The target was a DUF4287 domain-containing protein from the Terrabacteria group.

Target sequence: MTDGTVRSHAQGMAPDRVLAATGRSPDEWHALIDGADGTTIGHAAIASWLIDQGVEPWWAQGITIGYEQARGLRIPGQRTDGTFAVSASRQVPGEREAVLDRIVPVFTAALGSAPTSGRRGGKRPSARWTFPDRESVLLTTEDGPRPDTVRISVQRERLTGPERMPDAKAELQRLLAGL

The site spanned helices, strands and loops, combining nonpolar side chains with several arginines. The starting design was a 73-residue minibinder.

Starting sequence: SDDDDDDLSEEDREIYLESLQKEFDRFVKIVLEGNLSREAMKELVKESSPAIQDLKPAFIDYVMDQREKARRR

Modelled complex:
């Protein structure tokens, strides 16, 4: 496993994509952010500064996360509250509500309890397990990029340290592969 | 992919990432134009897409800063 929980932005933040979308590479943006006191002003101020420079919010958030990682202000997978998370996803045929109904029992058996909350009727139906130690698992479905396909996403949140991430990610991958 | 933990082709991944980017930018616009409290924004983010959830800690602070700028001019 190579990276932590910002996987969607990591997939979209390859240097050539950032350059094409914003006119500067991540390294160029990082140097400018250094000049704006980026190591001391915090995430929201960095992202706001990038937006003031004309960067669209999606790219501004991704560049800010990459800056923090490059300057040792954030380690991969670490969230602002200091905890860590991992994620995995898989595409299957079907309809998002029906797929979620089919897979919730698999995760219930693997996690040892029923979901503590969930949502239906929207673009991203979901089921969440929150455990006594405050870790959680969020299972979500949504329409995939092709007709009649569903993207299943699962994340495990509030891990206490980065050392937990490889095993946690491998377990999510294993559960998805068994579907 | 190589390990993006999904089974999407390169083309399908591009389609998915573009859709996430559009949804994210639309979400930011909706939140900036609304009168949501900080707590309501946290609840809205909690069950949203992974991309929006990954932004949650800083996004609330960004939206509040943008609202303050808008009130002054």

All structures and binding outcomes here were computed predictions, not measurements. Each variant was built on the current lead, initially the starting design. Residues belong to the binder unless marked as the target's.

## Variant 1: F24M+D54L

F24 in helix 1 rested against target P57 and W58, while D54 in helix 3 touched target T5 and V6 and formed a salt bridge with target R79. Predicted binding by this variant trailed that of the current lead. It could not be placed reliably on the target. Losing either the aromatic ring or the charge pair may have been responsible.

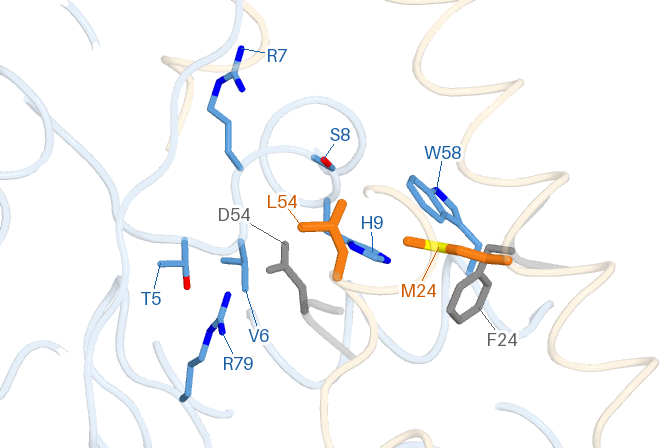
D54L+F24M laid onto the earlier pose near target V6, W58 and R79, with old side chains gray, new ones orange and target residues blue. The close-ups each come from a single predicted structure, whose polar contacts are dashed; only those that persist from model to model count as bonds in the text.

## Variant 2: D6W+D12F+D25M

D6, in the N-terminal loop, paired with target R7 and R151. In helix 1, D12 paired with target R146, and D25 hydrogen-bonded to the target's W58 backbone, close to its like-charged E56. With these mutations in place, the binder was predicted to bind far worse. No dependable pose emerged. Removing acids from an arginine-rich site probably cost more than any relief of repulsion.

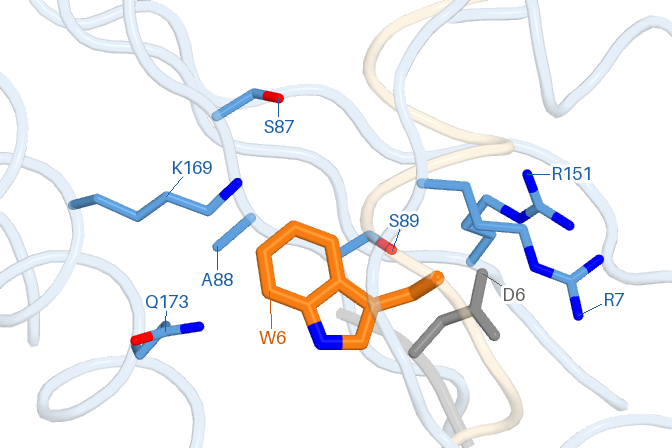
D6W with target R7, S89 and R151.

## Variant 3: F24D+R26M+P50D

F24 contacted target P57 and W58, R26 lay near the like-charged target K123, and P50 in helix 3 grazed target Q155. The computed effect on binding was strongly unfavorable, and the binder's placement was uncertain. Aspartate is a poor partner for proline and tryptophan rings, making F24D a plausible cause, although it was not isolated.

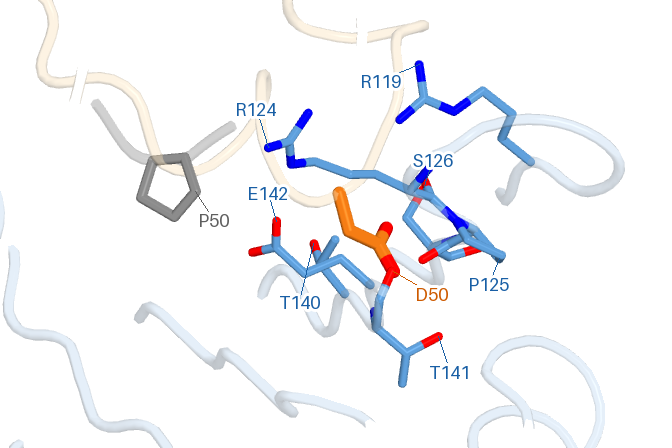
P50D laid onto the earlier pose near target R119, T140 and E142.

## Variant 4: E11L+D12E

E11 and D12 both formed salt bridges with target R146, and D12 also touched target P145. In this variant, the modelled interaction was weakened, with no trustworthy pose. Keeping one acid was not enough, perhaps because the arginine needed both or because the longer glutamate fitted poorly.

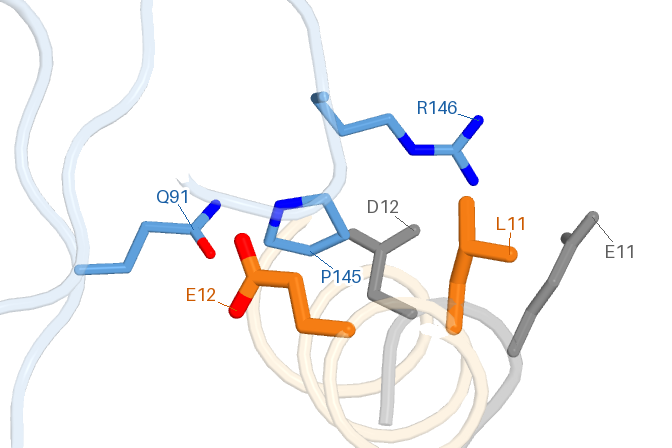
E11L+D12E laid onto the earlier pose near target P145 and R146.

## Variant 5: D54E+A58G

In helix 3, D54 paired with target R79 and A58 leaned on target H43. Predicted binding surpassed that of the current lead, and both mutations were carried forward.

E54 formed salt bridges with both target R74 and R79 and hydrogen-bonded to target T80, while G58 only brushed target A44. Elsewhere, E43 gained a salt bridge with target R119, although D7 and Y62 lost some packing. Glutamate's extra reach probably helped, and glycine may have made room, but their contributions could not be separated.

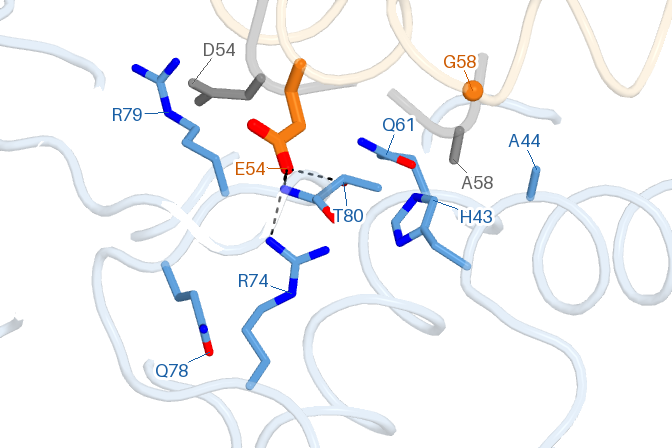
D54E+A58G with target H43, A44, R74, R79 and T80.

## Variant 6: D5K+E11R

D5, in the N-terminal loop, lightly touched target S89, and E11 paired with target R146. With both charges reversed, the binder was expected to bind far worse. Its position on the target was unresolved. Repulsion between R11 and target R146 was a likely contributor.

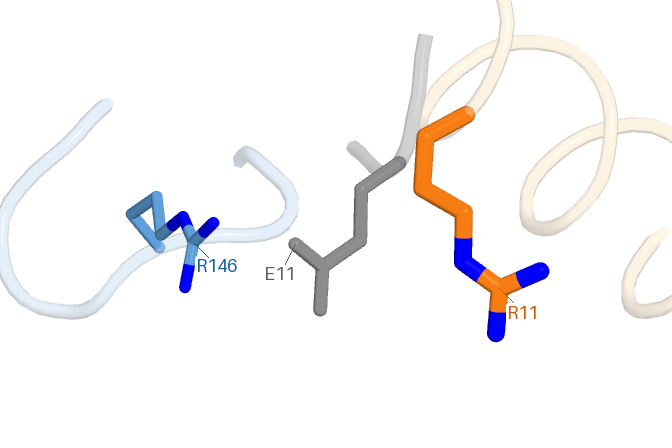
E11R laid onto the earlier pose beside target R146.

## Variant 7: D5S+D7N+D12M

D5 and D7 made glancing contact with target S89 and Q91, respectively, whereas D12 engaged target P145 and R146. The predicted effect was strongly unfavorable, and no reliable complex emerged. Methionine cannot form a salt bridge, so D12M was the leading suspect, though the loop also lost two negative charges.

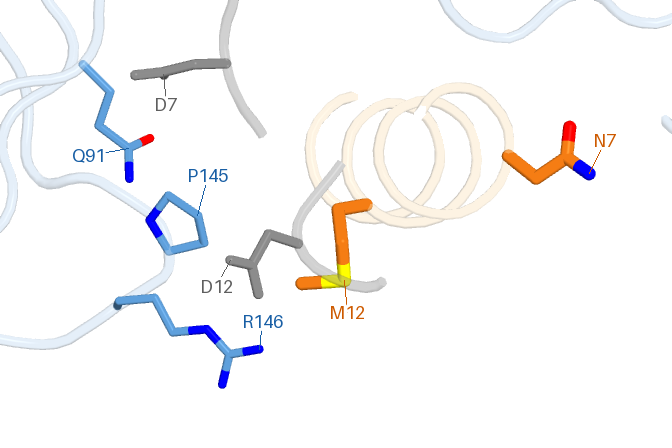
D7N+D12M laid onto the earlier pose near target Q91, P145 and R146.

## Variant 8: L8D+Q21R

Loop residue L8 nestled against target Q91 and P145, and Q21 in helix 1 lay on target W58. In this variant, the computed interaction was weakened. The pose was too uncertain to read, but both mutations put charges where neutral side chains had packed, which may have made those surfaces costlier to bury.

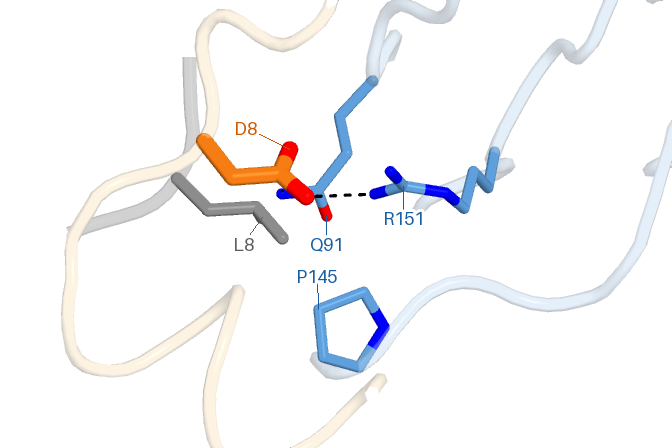
L8D with target Q91, P145 and R151.

## Variant 9: L17I+D65Y

L17 in helix 1 skimmed target Q11 and G12, and D65 in helix 3 had no lasting contact in the current lead. Predicted binding far surpassed that of the current lead, and both mutations were kept.

I17 settled against target Q11 and G12, while Y65 covered target A44, A45 and S48. The pose shifted, bringing P50 onto target T140, S153 and Q155 and separating Y16 from target E142. Small target side chains plausibly left room for a broad aromatic ring, and isoleucine's branching may have suited the target loop. Neither mutation was tested alone.

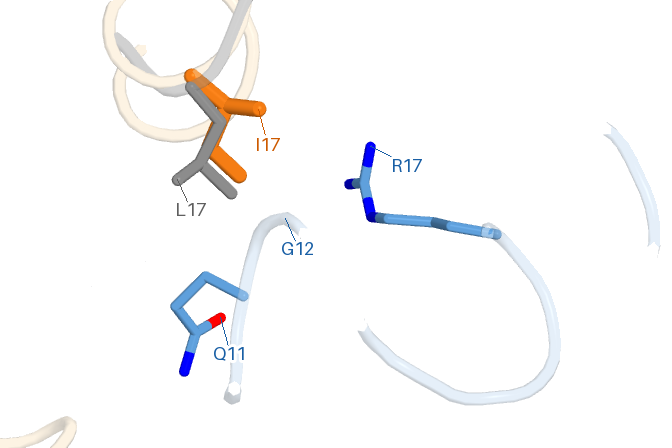
L17I with target Q11, G12 and R17.

## Variant 10: R13W+F24Y+F59L

R13 in helix 1 hydrogen-bonded to target Q11. F24 contacted target P57 and W58, and F59 in helix 3 contacted target P57 and Q61. With these mutations in place, the binder was modelled as binding far worse.

W13 lay against target S8 and Q11 without the hydrogen bond, Y24 kept the same partners, and L59 scarcely reached its own. The lost bond and thinner packing may both have mattered, and a cost from tyrosine's hydroxyl could not be excluded.

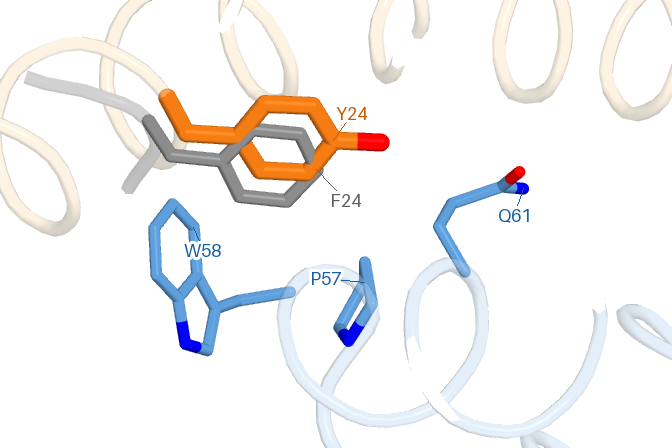
F24Y with target P57, W58 and Q61.

## Variant 11: A51L+D61L+Y62F

Along helix 3, A51 grazed target S8, D61 grazed target A44 and T80, and Y62 rested on target S48 and I51. The predicted effect was strongly unfavorable.

Neither leucine gained firm contact, F62 disengaged, and I52 and L55 came away from target W58. The tyrosine hydroxyl may have helped seat the ring, or added leucine bulk may have disturbed the helix's fit.

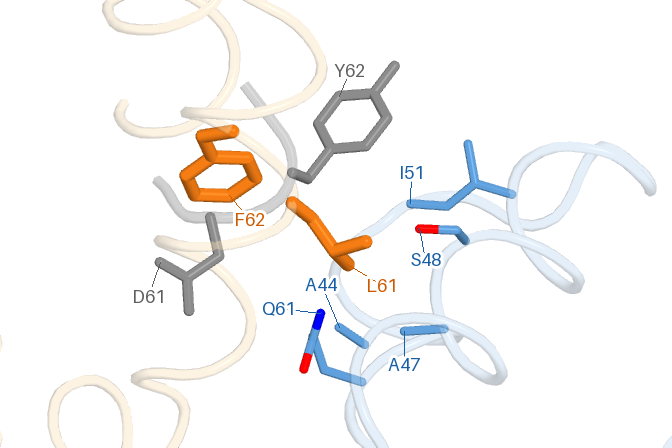
D61L+Y62F near target A44, S48 and I51, with the old binder laid onto the new pose.

## Variant 12: R26E+Q53Y

R26 sat near target K123, and Q53 in helix 3 hydrogen-bonded to target Q155. In this variant, the modelled interaction was greatly weakened.

E26 found no steady partner, while Y53 hydrogen-bonded to target R79 and E157. The pose moved, taking P50 off target S153 and Q155 and I52 off target W58. The bulkier tyrosine may have gained its contacts at the expense of neighboring packing.

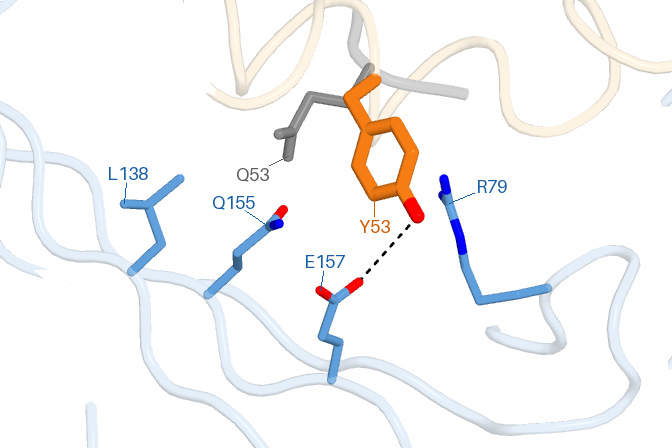
Q53Y with target R79, Q155 and E157.

## Variant 13: E23W+F24R

In helix 1, E23 formed a salt bridge with target R124, and F24 lay against target P57 and W58. Predicted binding trailed far behind that of the current lead, and no credible pose was found. The pair probably sacrificed both a charge match and a nonpolar fit.

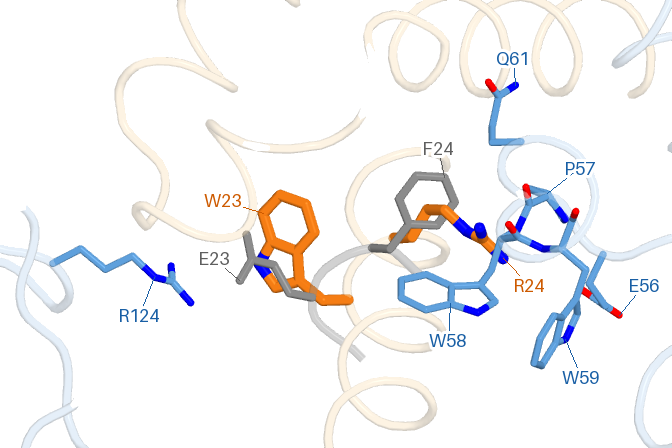
E23W+F24R laid onto the earlier pose near target P57, W58 and R124.

## Variant 14: D5V+E10D

In the current lead, D5 paired with target R7 and K169 and touched target A88, while E10 in helix 1 had no stable contact. With these mutations in place, the binder was expected to bind about the same, and they were not kept.

V5 merely brushed target S89, and D10 remained unengaged. The D5 salt bridges appeared dispensable, perhaps because neighboring acids could compensate.

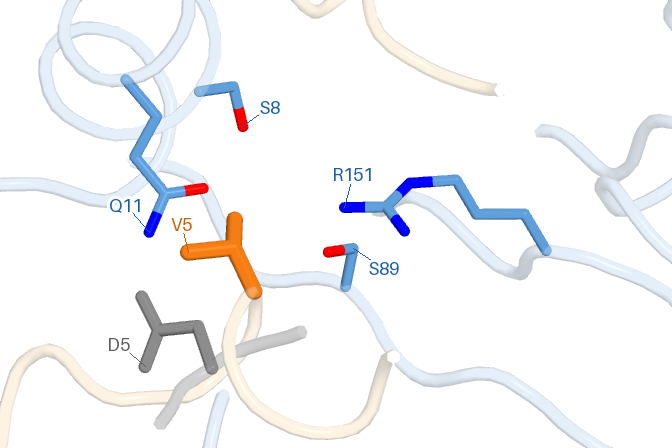
D5V near target S89 and R151, with the old binder laid onto the new pose.

## Variant 15: R13E+Y65D

R13 hydrogen-bonded to target Q11, and Y65 covered target A44, A45 and S48. The computed effect was strongly unfavorable.

E13 still bonded to target Q11 and added a salt bridge with target R7, but D65 held no contact. The pose shifted, and I17 left target G12. Consistent with variant 9, this suggested that the ring at position 65 mattered, though R13E may have contributed.

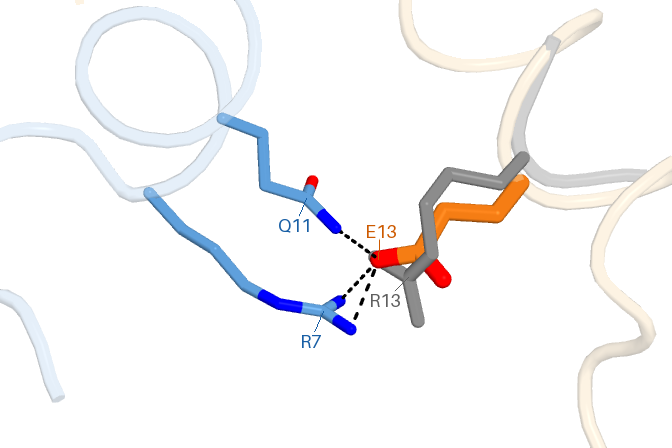
R13E with target R7 and Q11.

## Variant 16: D2W+G58Q

D2, near the N terminus, lightly touched target R7 and K169, and the G58 backbone hydrogen-bonded to target Q61. In this variant, the predicted interaction was weakened.

W2 found no lasting partner. Q58 reached target H43, but F59 lost its packing against target Q61. Alanine and glutamine at position 58 both appeared in designs that trailed their glycine counterparts, so a side chain there may hinder close approach.

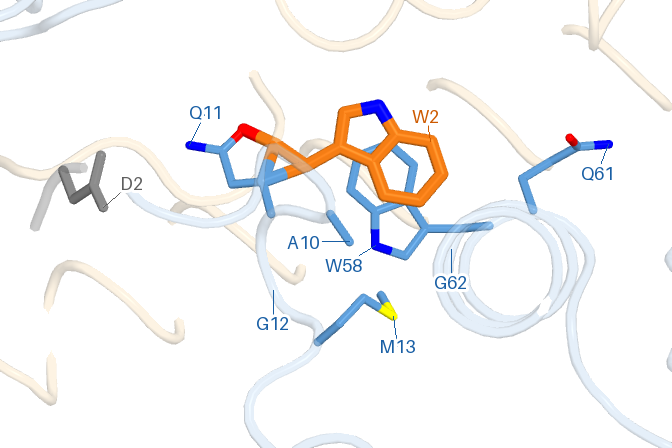
D2W with target Q11, M13 and W58, with the old binder laid onto the new pose.

## Variant 17: I52V+K56M+R73Q

I52 in helix 3 touched target W58, whereas nearby K56 and the terminal R73 made no persistent contact. Predicted binding surpassed that of the current lead, and all three mutations were carried forward.

None of the new side chains engaged the target steadily, so their contacts did not explain the gain. Elsewhere, L20 met target H9, and K46 and E47 gained hydrogen bonds to target R128 and S126, respectively, while L8 and P50 lost some packing. The benefit may have been indirect, possibly helped by removing two positive charges from a binder facing a basic site.

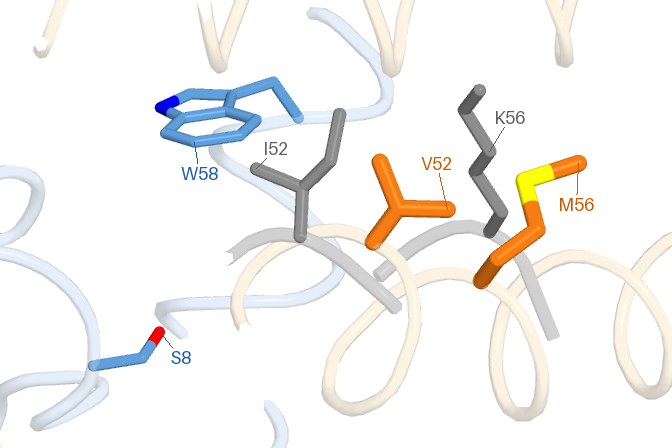
I52V+K56M with target S8 and W58.

## Variant 18: D4R+E54Y

Loop residue D4 grazed target S89 and R151, and E54 by now only skimmed target H9 and I65. With these mutations in place, the binder was predicted to bind about the same, so the current lead stood.

R4 had no steady partner, while Y54 lay against target H9 and I65 and hydrogen-bonded to target Q69. These contacts either added little or were offset by the charge reversal at position 4.

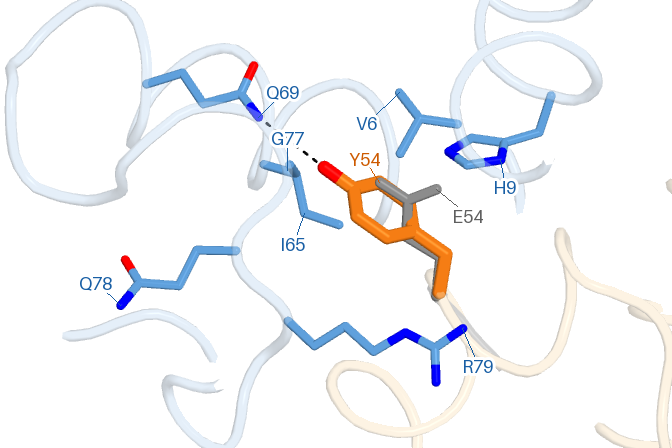
E54Y with target H9, I65 and Q69.

## Final design

The best design was variant 17, carrying L17I+I52V+D54E+K56M+A58G+D65Y+R73Q. Its predicted binding was far better than that of the start, and its interface was modelled with confidence.

Final sequence: SDDDDDDLSEEDREIYIESLQKEFDRFVKIVLEGNLSREAMKELVKESSPAVQELMPGFIDYVMYQREKARRQ

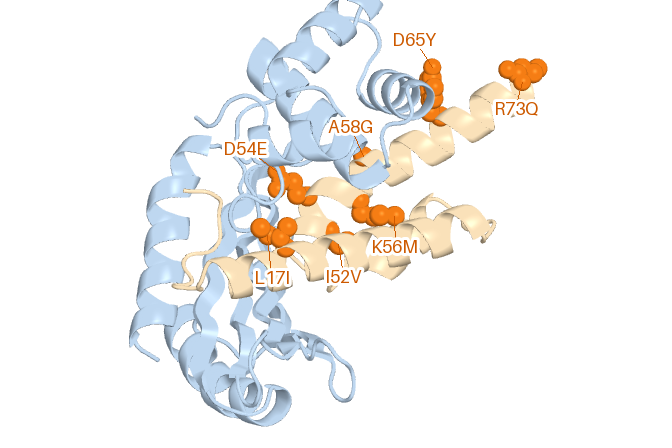
The whole final complex, with the target pale blue, the binder pale orange and side chains that differ from the start as orange spheres.

## What the target wants

The predictions favored acids facing the target's arginines: D6 at target R151, D12 at target R146, E23 at target R124 and E47 at target R119. They also favored keeping E11 acidic.

Modelled packing relied on aromatic F24 and F59 around target P57, W58 and Q61, and on tyrosines at positions 62 and 65 along the target helix bearing A44, S48 and I51. The preferred design also had branched I17 against target Q11 and G12, nonpolar L8 and P50 on the target's strands, neutral Q21 on target W58, and glycine at position 58. Glutamate accompanied a gain at position 54, where tyrosine was later tolerated.

The predictions argued against removing the acids near target R146, placing charges at packing positions 8, 21, 24, 50 or 65, and adding bulk at positions 51, 53 or 58. New local contacts did not ensure better predicted binding when neighboring packing was lost. Because every variant combined mutations, each of these positional preferences remains an inference.